# Fitting a nanobody to a bacterial gamma-glutamylcyclotransferase family protein

A patch of strands and loops poses an awkward chemical problem. Its nonpolar side chains need close-fitting cover, while its charged groups and exposed backbone need partners to replace the water that a binder pushes away. The site here, on a bacterial protein of the gamma-glutamylcyclotransferase family, mixes all of these.

Target sequence: MLLFVYGTLKRGGANHGLLAQQRFIGEARTVRGFTLFALDGYPGLIAAPHAAGVTGEVWDVNAPQSLVLDEFEGVAEGLYARELIALAPPFESASVETYYYLRNVEGRRPLGDTWRG

Starting nanobody: EVQLVESGGGLVQPGGSLRLSCTTSTSLSRLHVMGWYRQAPGKQRELVASIYIQGYKEYADSMKGRFTISRDNARNTVFLEMNNLTTEDTAVYYCNAFTVAGRSGPKEYWGQGTQVTVSS

Here is the predicted structure of the unmutated complex.
């Protein structure tokens, strides 16, 4: 499956080791309508009107590793949800998923379009 | 299709208060951001306030401290409480819903608007 990553899973990120045996496809950007919030040392991707979109990377992740990532992202606990996202070209026709942050961001700092560590 | 119905507008004197309501045809848990916009005669539509499904609230600078956005999930309703109104707040107020729709991308929905008139 194709996965858009925007935070600690990116190349150079603290948790990139979870993608080490997966295939890098390319740098990418979402369409408009998404932004990042600062959490406890990691970002959360949120739908946001008029936001410029989010930069990141697309990876081809095998089925076993997708389950490992879901556990890491706390999908069963409702921390993130893995769902489809619209990307800007060249990925506009691709079926790409990402992790949407589900929890409360009240009082958290908005980051805009790029996580830098 | 999501339908939004505003209510609570009307005529109020300067310094007065109003509470606007926006009722949605679907659960608020399916709408990622709800917002209030306004348009005065001869001006462009502007954001007043927004509330995210994750609880984050955003206000235009001129409305900070006077306006409060809130939501009642059980009633599928978003509110805008407006205090200390002035004639500059006279406008049509619109409810807006913003959602992401998988691969097809984000979508917006608008209500019909409710008139707020601040006059002596």

All structures and outcomes here come from a structural model, so they are plausible predictions that no experiment has checked. Residues are numbered sequentially along each chain, without an antibody numbering scheme. Every mutation is in the nanobody, and each variant is built on and compared with the reference, the best design so far.

Initially, the nanobody's CDR1, CDR2 and CDR3 loops converge on the target's Ile46 to Pro49, and its framework Tyr37 hydrogen-bonds to target His50.

## The aromatic center and its flanks

What happens with tyrosine 52 to phenylalanine, tyrosine 56 to aspartate, phenylalanine 98 to valine and arginine 103 to glycine?

Result: This variant is predicted to weaken binding sharply, and the model cannot place it reliably. In the reference, the binder's Phe98 covers target Gly33, Ala47, Ala48 and Pro49. Such small residues let a flat ring approach closely, and valine probably lacks the reach, though any of the four mutations could contribute.

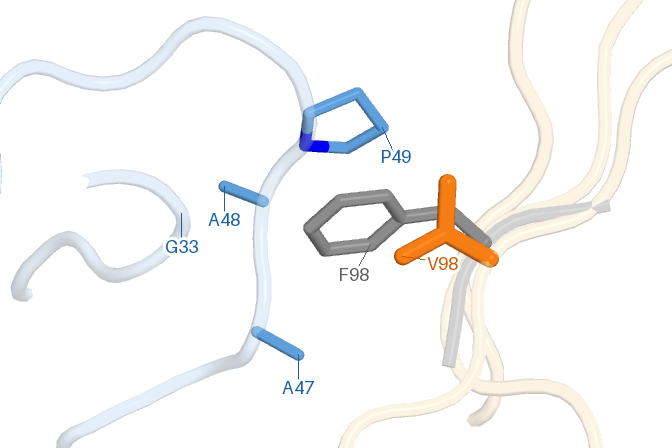
Phenylalanine 98 to valine, overlaid on the reference pose near target Gly33 and Ala47 to Pro49, with the old side chain gray, the new one orange and target residues blue. Throughout, dashed lines are the polar contacts of just the one model drawn; the text counts only contacts that most of the models share.

How about glutamine 54 to leucine, phenylalanine 98 to tyrosine, arginine 103 to lysine and proline 106 to glycine?

Result: The complex is predicted to be greatly destabilized, with no dependable pose. The binder's Gln54 ordinarily hydrogen-bonds to the backbone of target Tyr101, which leucine's side chain cannot do. Glycine also removes the proline ring that rests on target Val31 and Phe34, and may loosen CDR3.

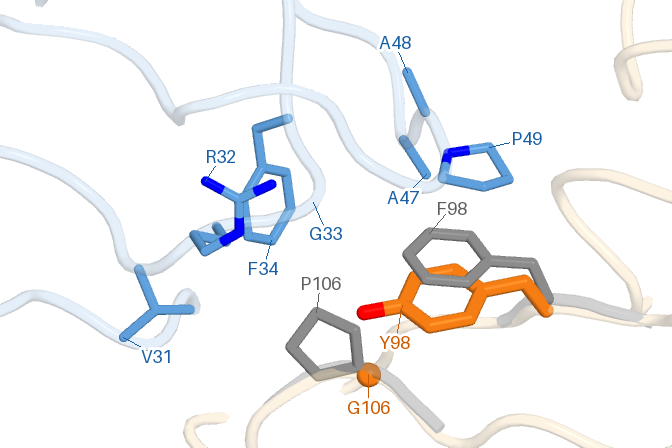
Phenylalanine 98 to tyrosine and proline 106 to glycine, overlaid on the reference pose near target Val31 to Phe34.

What comes of tyrosine 52 to histidine, phenylalanine 98 to tyrosine and arginine 103 to tyrosine?

Result: Much weaker binding is predicted, and no convincing arrangement emerges. The binder's Tyr52 lies against target Ile46 and Ala48, a nonpolar surface that may suit the smaller, more polar histidine poorly. At binder position 98, an added hydroxyl could be hard to accommodate without a hydrogen-bond partner.

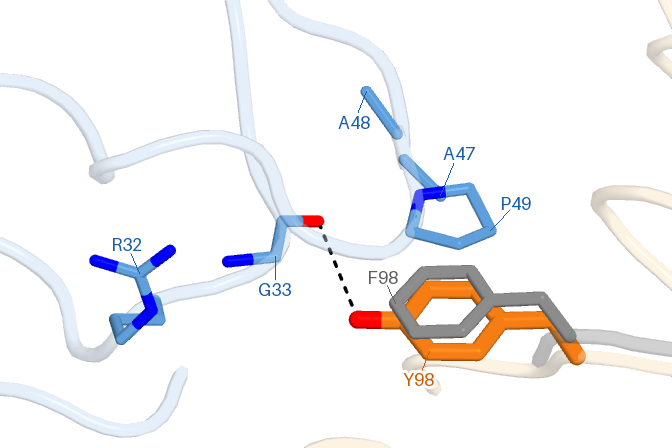
Phenylalanine 98 to tyrosine beside target Gly33, Ala47, Ala48 and Pro49.

## The CDR3 tip

What follows from phenylalanine 98 to valine, glycine 102 to tyrosine, arginine 103 to tryptophan and glutamate 108 to isoleucine?

Result: These mutations are predicted to destabilize the complex severely, leaving its geometry uncertain. The reference's Gly102 only grazes target Leu84 to Ala86, while its Arg103 hydrogen-bonds to the backbone of target Ser93 and lies along Ala94 and Ser95. Two large rings may crowd this turn, but the shortened side chain at 98 is also a suspect.

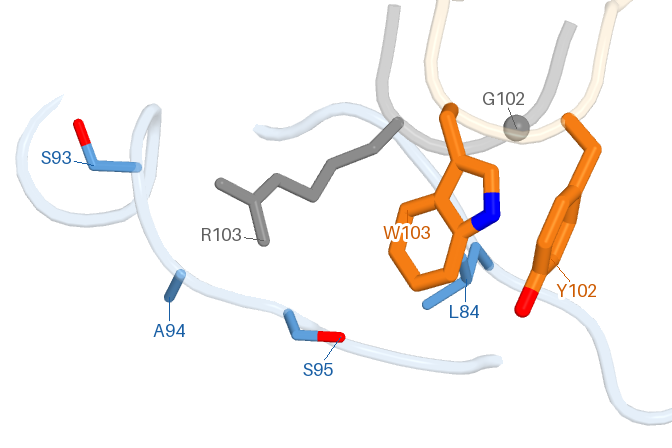
Glycine 102 to tyrosine and arginine 103 to tryptophan, overlaid on the reference pose near target Leu84 and Ser93 to Ser95.

How does the nanobody respond to serine 29 to phenylalanine, arginine 30 to glycine, glycine 102 to leucine and arginine 103 to leucine?

Result: Binding is predicted to weaken greatly, and no pose is trustworthy, even with Phe98 intact. Leucine cannot supply the arginine's hydrogen bond to target Ser93. Binder residues 29 and 30 have no lasting target contact in the reference, so any effect there may work through loop shape.

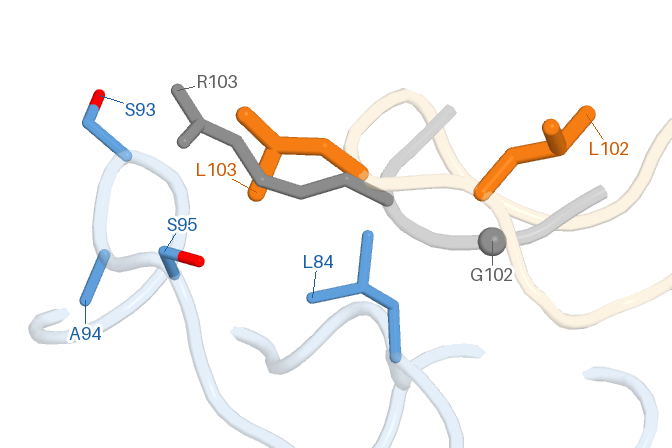
Glycine 102 to leucine and arginine 103 to leucine near target Leu84 and Ser93 to Ser95.

## Where the loops meet

What about valine 33 to alanine, tyrosine 52 to phenylalanine, glutamine 54 to asparagine and phenylalanine 98 to tyrosine?

Result: The set is predicted to destabilize the complex markedly, and the nanobody finds no clear placement. Each change is chemically modest, but all alter contact residues. Alanine offers less surface to target Pro49 than valine does, and asparagine, one carbon shorter than glutamine, may not reach the backbone of target Tyr101.

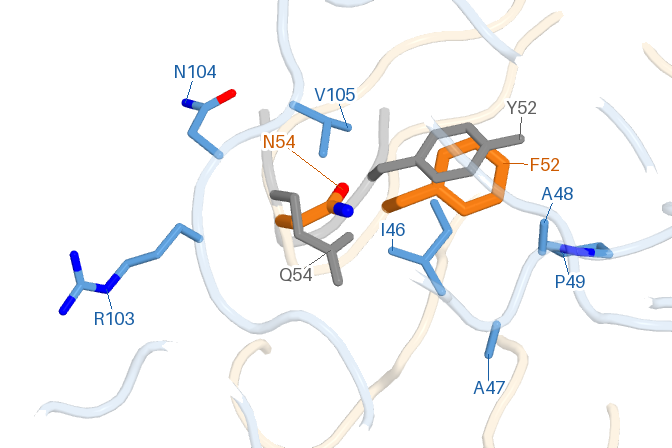
Glutamine 54 to asparagine and tyrosine 52 to phenylalanine near target Ile46, Ala48, Arg103 and Val105.

What is the effect of histidine 32 to asparagine, threonine 99 to valine and glycine 102 to proline?

Result: This variant is predicted to strengthen binding, and becomes the reference. The binder's Pro102 packs against target Leu84, which glycine only brushed, and may also stiffen the loop. Its Asn32 keeps histidine's contact with target Ala47, while position 99 still makes no steady contact. The gain comes despite binder Tyr56 leaving target Val105 and binder Arg103 losing its hydrogen bond to Ser93. Proline is a plausible contributor, but is not tested alone.

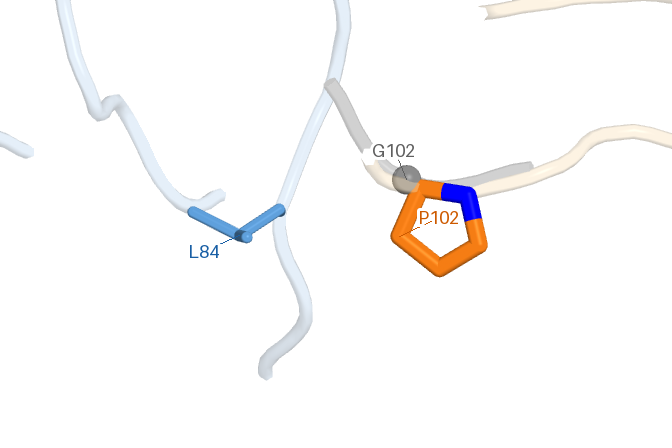
Glycine 102 to proline beside target Leu84.

Where do arginine 30 to serine, methionine 34 to valine, alanine 101 to leucine and glutamate 108 to aspartate lead?

Result: Together they are predicted to stabilize the complex, and all four carry forward into the new reference. The binder's Asp108 forms a salt bridge with target Arg32, where glutamate had no steady partner, and its Pro106 now rests on that arginine too. The shorter acid may hold its charge in a better position. The other three sites make no lasting target contact before or after, though they could help indirectly.

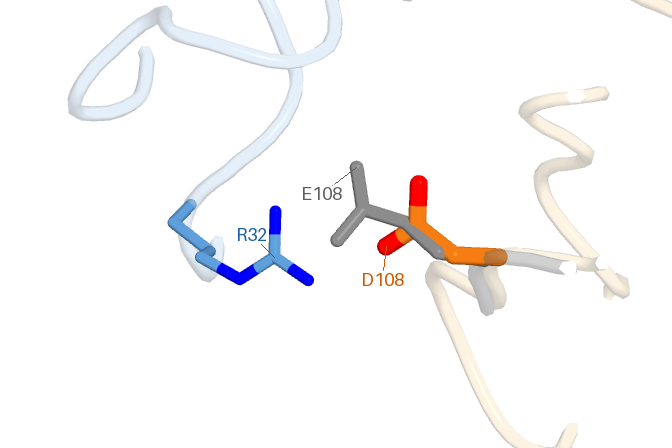
Glutamate 108 to aspartate beside target Arg32.

## CDR2 and the neighboring hydrophobic surface

What do tyrosine 52 to histidine, tyrosine 56 to arginine and valine 100 to threonine do?

Result: They are predicted to weaken binding drastically, with no reliable pose. In the current reference, binder Tyr56 sits on target Phe37 and Pro110, and binder Val100 on target Phe34 and Ala47. All three mutations bring more polarity to nonpolar contacts, which probably makes shedding water costlier.

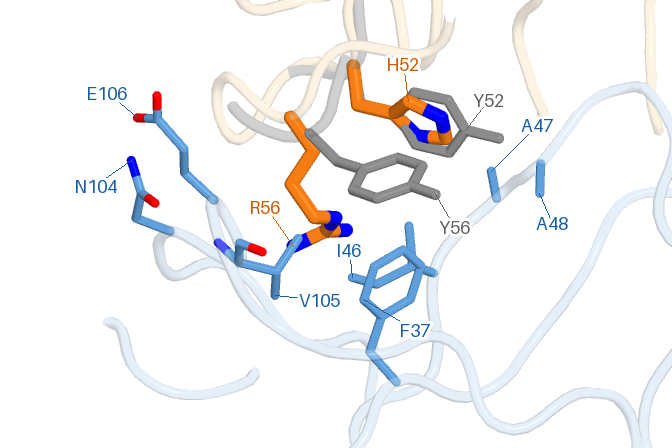
Tyrosine 56 to arginine and tyrosine 52 to histidine, overlaid on the reference pose near target Phe37, Ile46 and Ala48.

How does a variant with tyrosine 52 to phenylalanine, glycine 55 to leucine, phenylalanine 98 to glycine and proline 106 to tyrosine fare?

Result: A far less stable complex is predicted, its arrangement unresolved. Glycine at 98 removes the entire ring covering target Ala47 to Pro49. The binder's Gly55 only skims target Asn104 and Glu106, but that need not mean there is room for leucine, since turns often depend on glycine's unusual backbone angles.

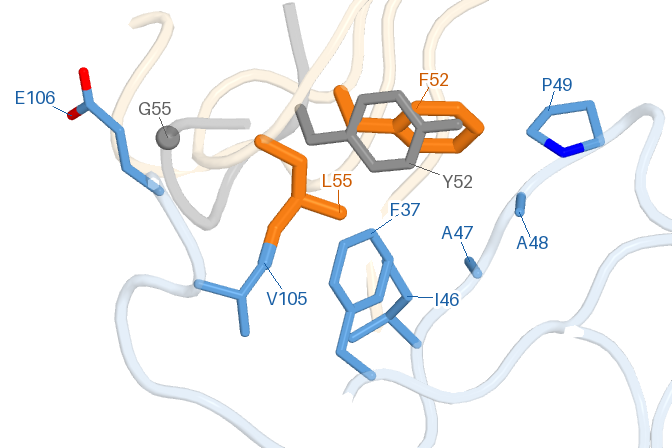
Tyrosine 52 to phenylalanine and glycine 55 to leucine near target Ile46, Ala48, Val105 and Glu106.

What changes with asparagine 32 to aspartate, phenylalanine 98 to tryptophan and valine 100 to glycine?

Result: Binding is predicted to weaken substantially, although a pose survives. The binder's Asp32 still meets target Ala47, and Trp98 covers the same four residues as phenylalanine. Its Gly100, however, scarcely reaches target Phe34 and Ala47, and both Pro106 and Asp108 lose hold of target Arg32. A new contact between binder Leu101 and target Tyr100 apparently cannot compensate.

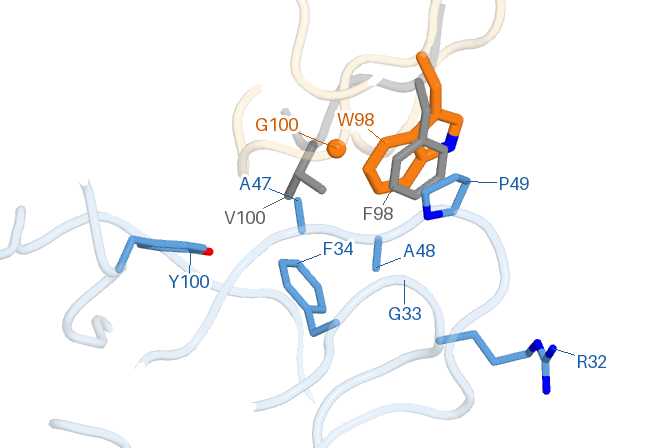
Phenylalanine 98 to tryptophan and valine 100 to glycine near target Arg32, Phe34, Ala47 and Tyr100.

What if the mutations are tyrosine 52 to valine, glutamine 54 to valine and tyrosine 56 to tryptophan?

Result: This combination is predicted to destabilize the complex heavily, and yields no credible pose. Besides bonding to target Tyr101, the binder's Gln54 packs against target Ile46, Arg103 and Val105, and makes a backbone-to-backbone hydrogen bond with Val105. Valine lacks both its length and its amide. With all three changes in CDR2, a simple gain in hydrophobic character does not appear to replace fit.

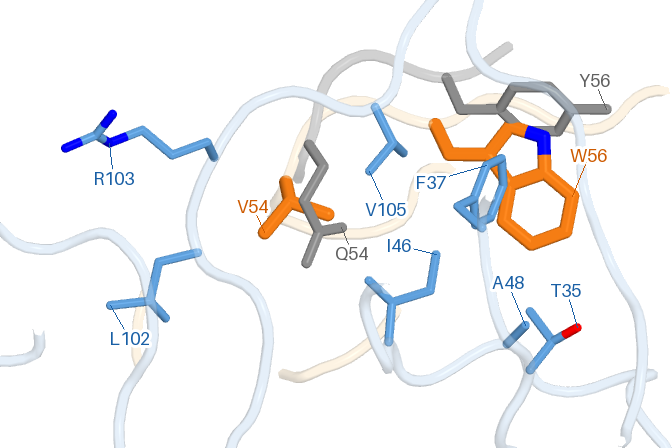
Glutamine 54 to valine and tyrosine 56 to tryptophan near target Phe37, Ile46, Arg103 and Val105.

## The edges of the site

What is the outcome of tyrosine 56 to valine, phenylalanine 98 to tyrosine, proline 106 to aspartate and aspartate 108 to glutamate?

Result: Considerably weaker binding is predicted, without a well-defined pose. Two aromatic contacts change, along with both binder residues that engage target Arg32. Earlier references hold a pose with Glu108, so that reversal alone is unlikely to explain the loss.

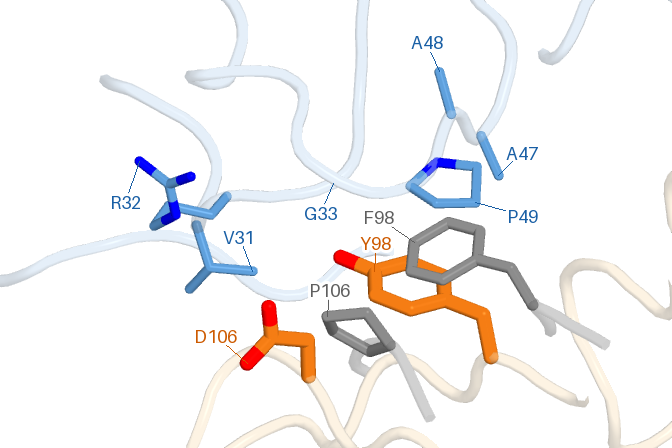
Phenylalanine 98 to tyrosine and proline 106 to aspartate near target Arg32, Gly33 and Pro49.

How do valine 100 to phenylalanine, proline 102 to glycine and arginine 103 to lysine play out?

Result: The variant is predicted to weaken binding, though less severely. The binder's Phe100 keeps target Phe34 but trades Ala47 for Tyr100. Its Lys103 hydrogen-bonds to the backbone of target Ser93, whereas the reference's arginine lies on Leu84. Position 102 only grazes the target as either proline or glycine in this comparison. Binder Pro106 moves from target Arg32 to Phe34 and the salt bridge disappears, suggesting a costly shift of CDR3.

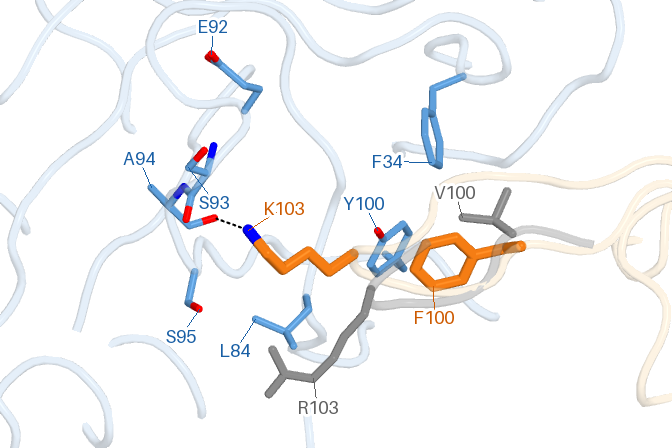
Valine 100 to phenylalanine and arginine 103 to lysine near target Phe34, Leu84, Ser93 and Tyr100.

What results from asparagine 32 to arginine, tyrosine 52 to serine and tyrosine 56 to leucine?

Result: The complex is predicted to be strongly destabilized, and the model settles on no pose. Both CDR2 tyrosine rings are gone, probably leaving target Ile46, Ala48 and Phe37 poorly covered. Arginine also brings bulk and charge to the compact contact with target Ala47.

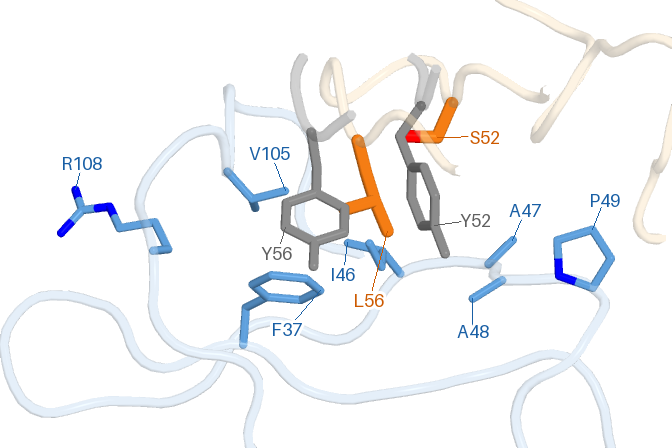
Tyrosine 56 to leucine and tyrosine 52 to serine near target Phe37, Ile46 and Ala48.

How does the interface take asparagine 32 to tyrosine, tyrosine 56 to arginine and proline 102 to leucine?

Result: These mutations are predicted to weaken binding steeply, with no secure placement. Arginine replaces the ring on target Phe37 and Pro110 and may be repelled by nearby target Arg108. Tyrosine could crowd target Ala47, while leucine gives up proline's restraint on CDR3.

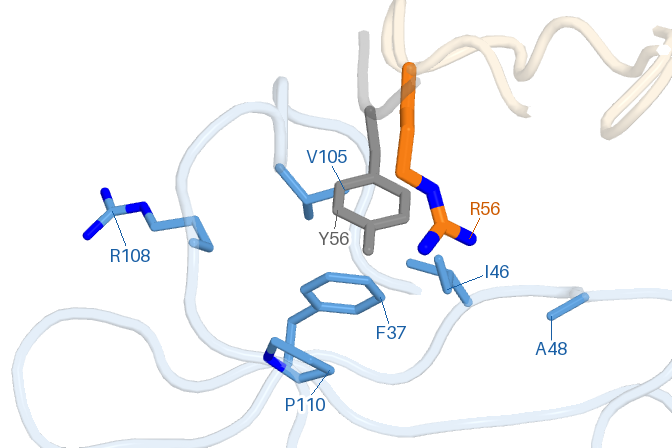
Tyrosine 56 to arginine near target Phe37, Arg108 and Pro110.

## What this target wants

The best design combines histidine 32 to asparagine, threonine 99 to valine and glycine 102 to proline with arginine 30 to serine, methionine 34 to valine, alanine 101 to leucine and glutamate 108 to aspartate. It is predicted to bind far more strongly than the starting nanobody, with moderate confidence in the modelled interface.

Final nanobody: EVQLVESGGGLVQPGGSLRLSCTTSTSLSSLNVVGWYRQAPGKQRELVASIYIQGYKEYADSMKGRFTISRDNARNTVFLEMNNLTTEDTAVYYCNAFVVLPRSGPKDYWGQGTQVTVSS

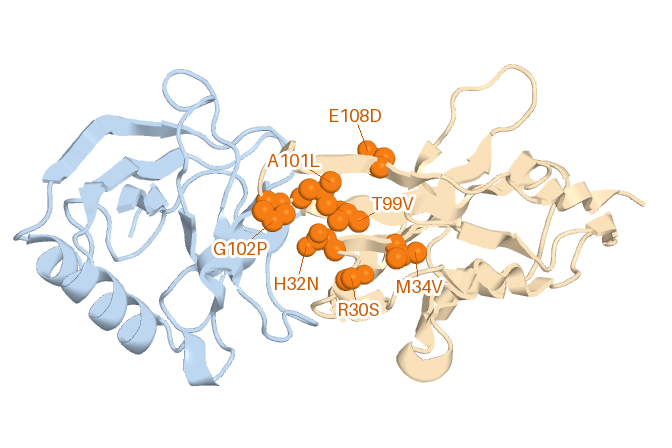
The final complex, with the target pale blue, the nanobody pale orange and side chains that differ from the start as orange spheres.

Because mutations always come in groups, preferences at single positions remain inferences. The predictions favor keeping the binder's aromatic core: Phe98 over target Gly33 and Ala47 to Pro49, Tyr52 on Ile46 and Ala48, and Tyr56 on Phe37 and Pro110. They also favor the binder's long, polar Gln54 against the target backbone, with Val33 on target Pro49 and Tyr37 bonded to target His50.

Around this core, compact binder side chains are preferred: asparagine at 32, valine at 100, proline at 102 and 106, and aspartate at 108 to pair with target Arg32. The predictions argue against shrinking or charging the aromatic contacts, adding bulk at 32 or 102, and reshaping CDR3 in ways that cost the salt bridge.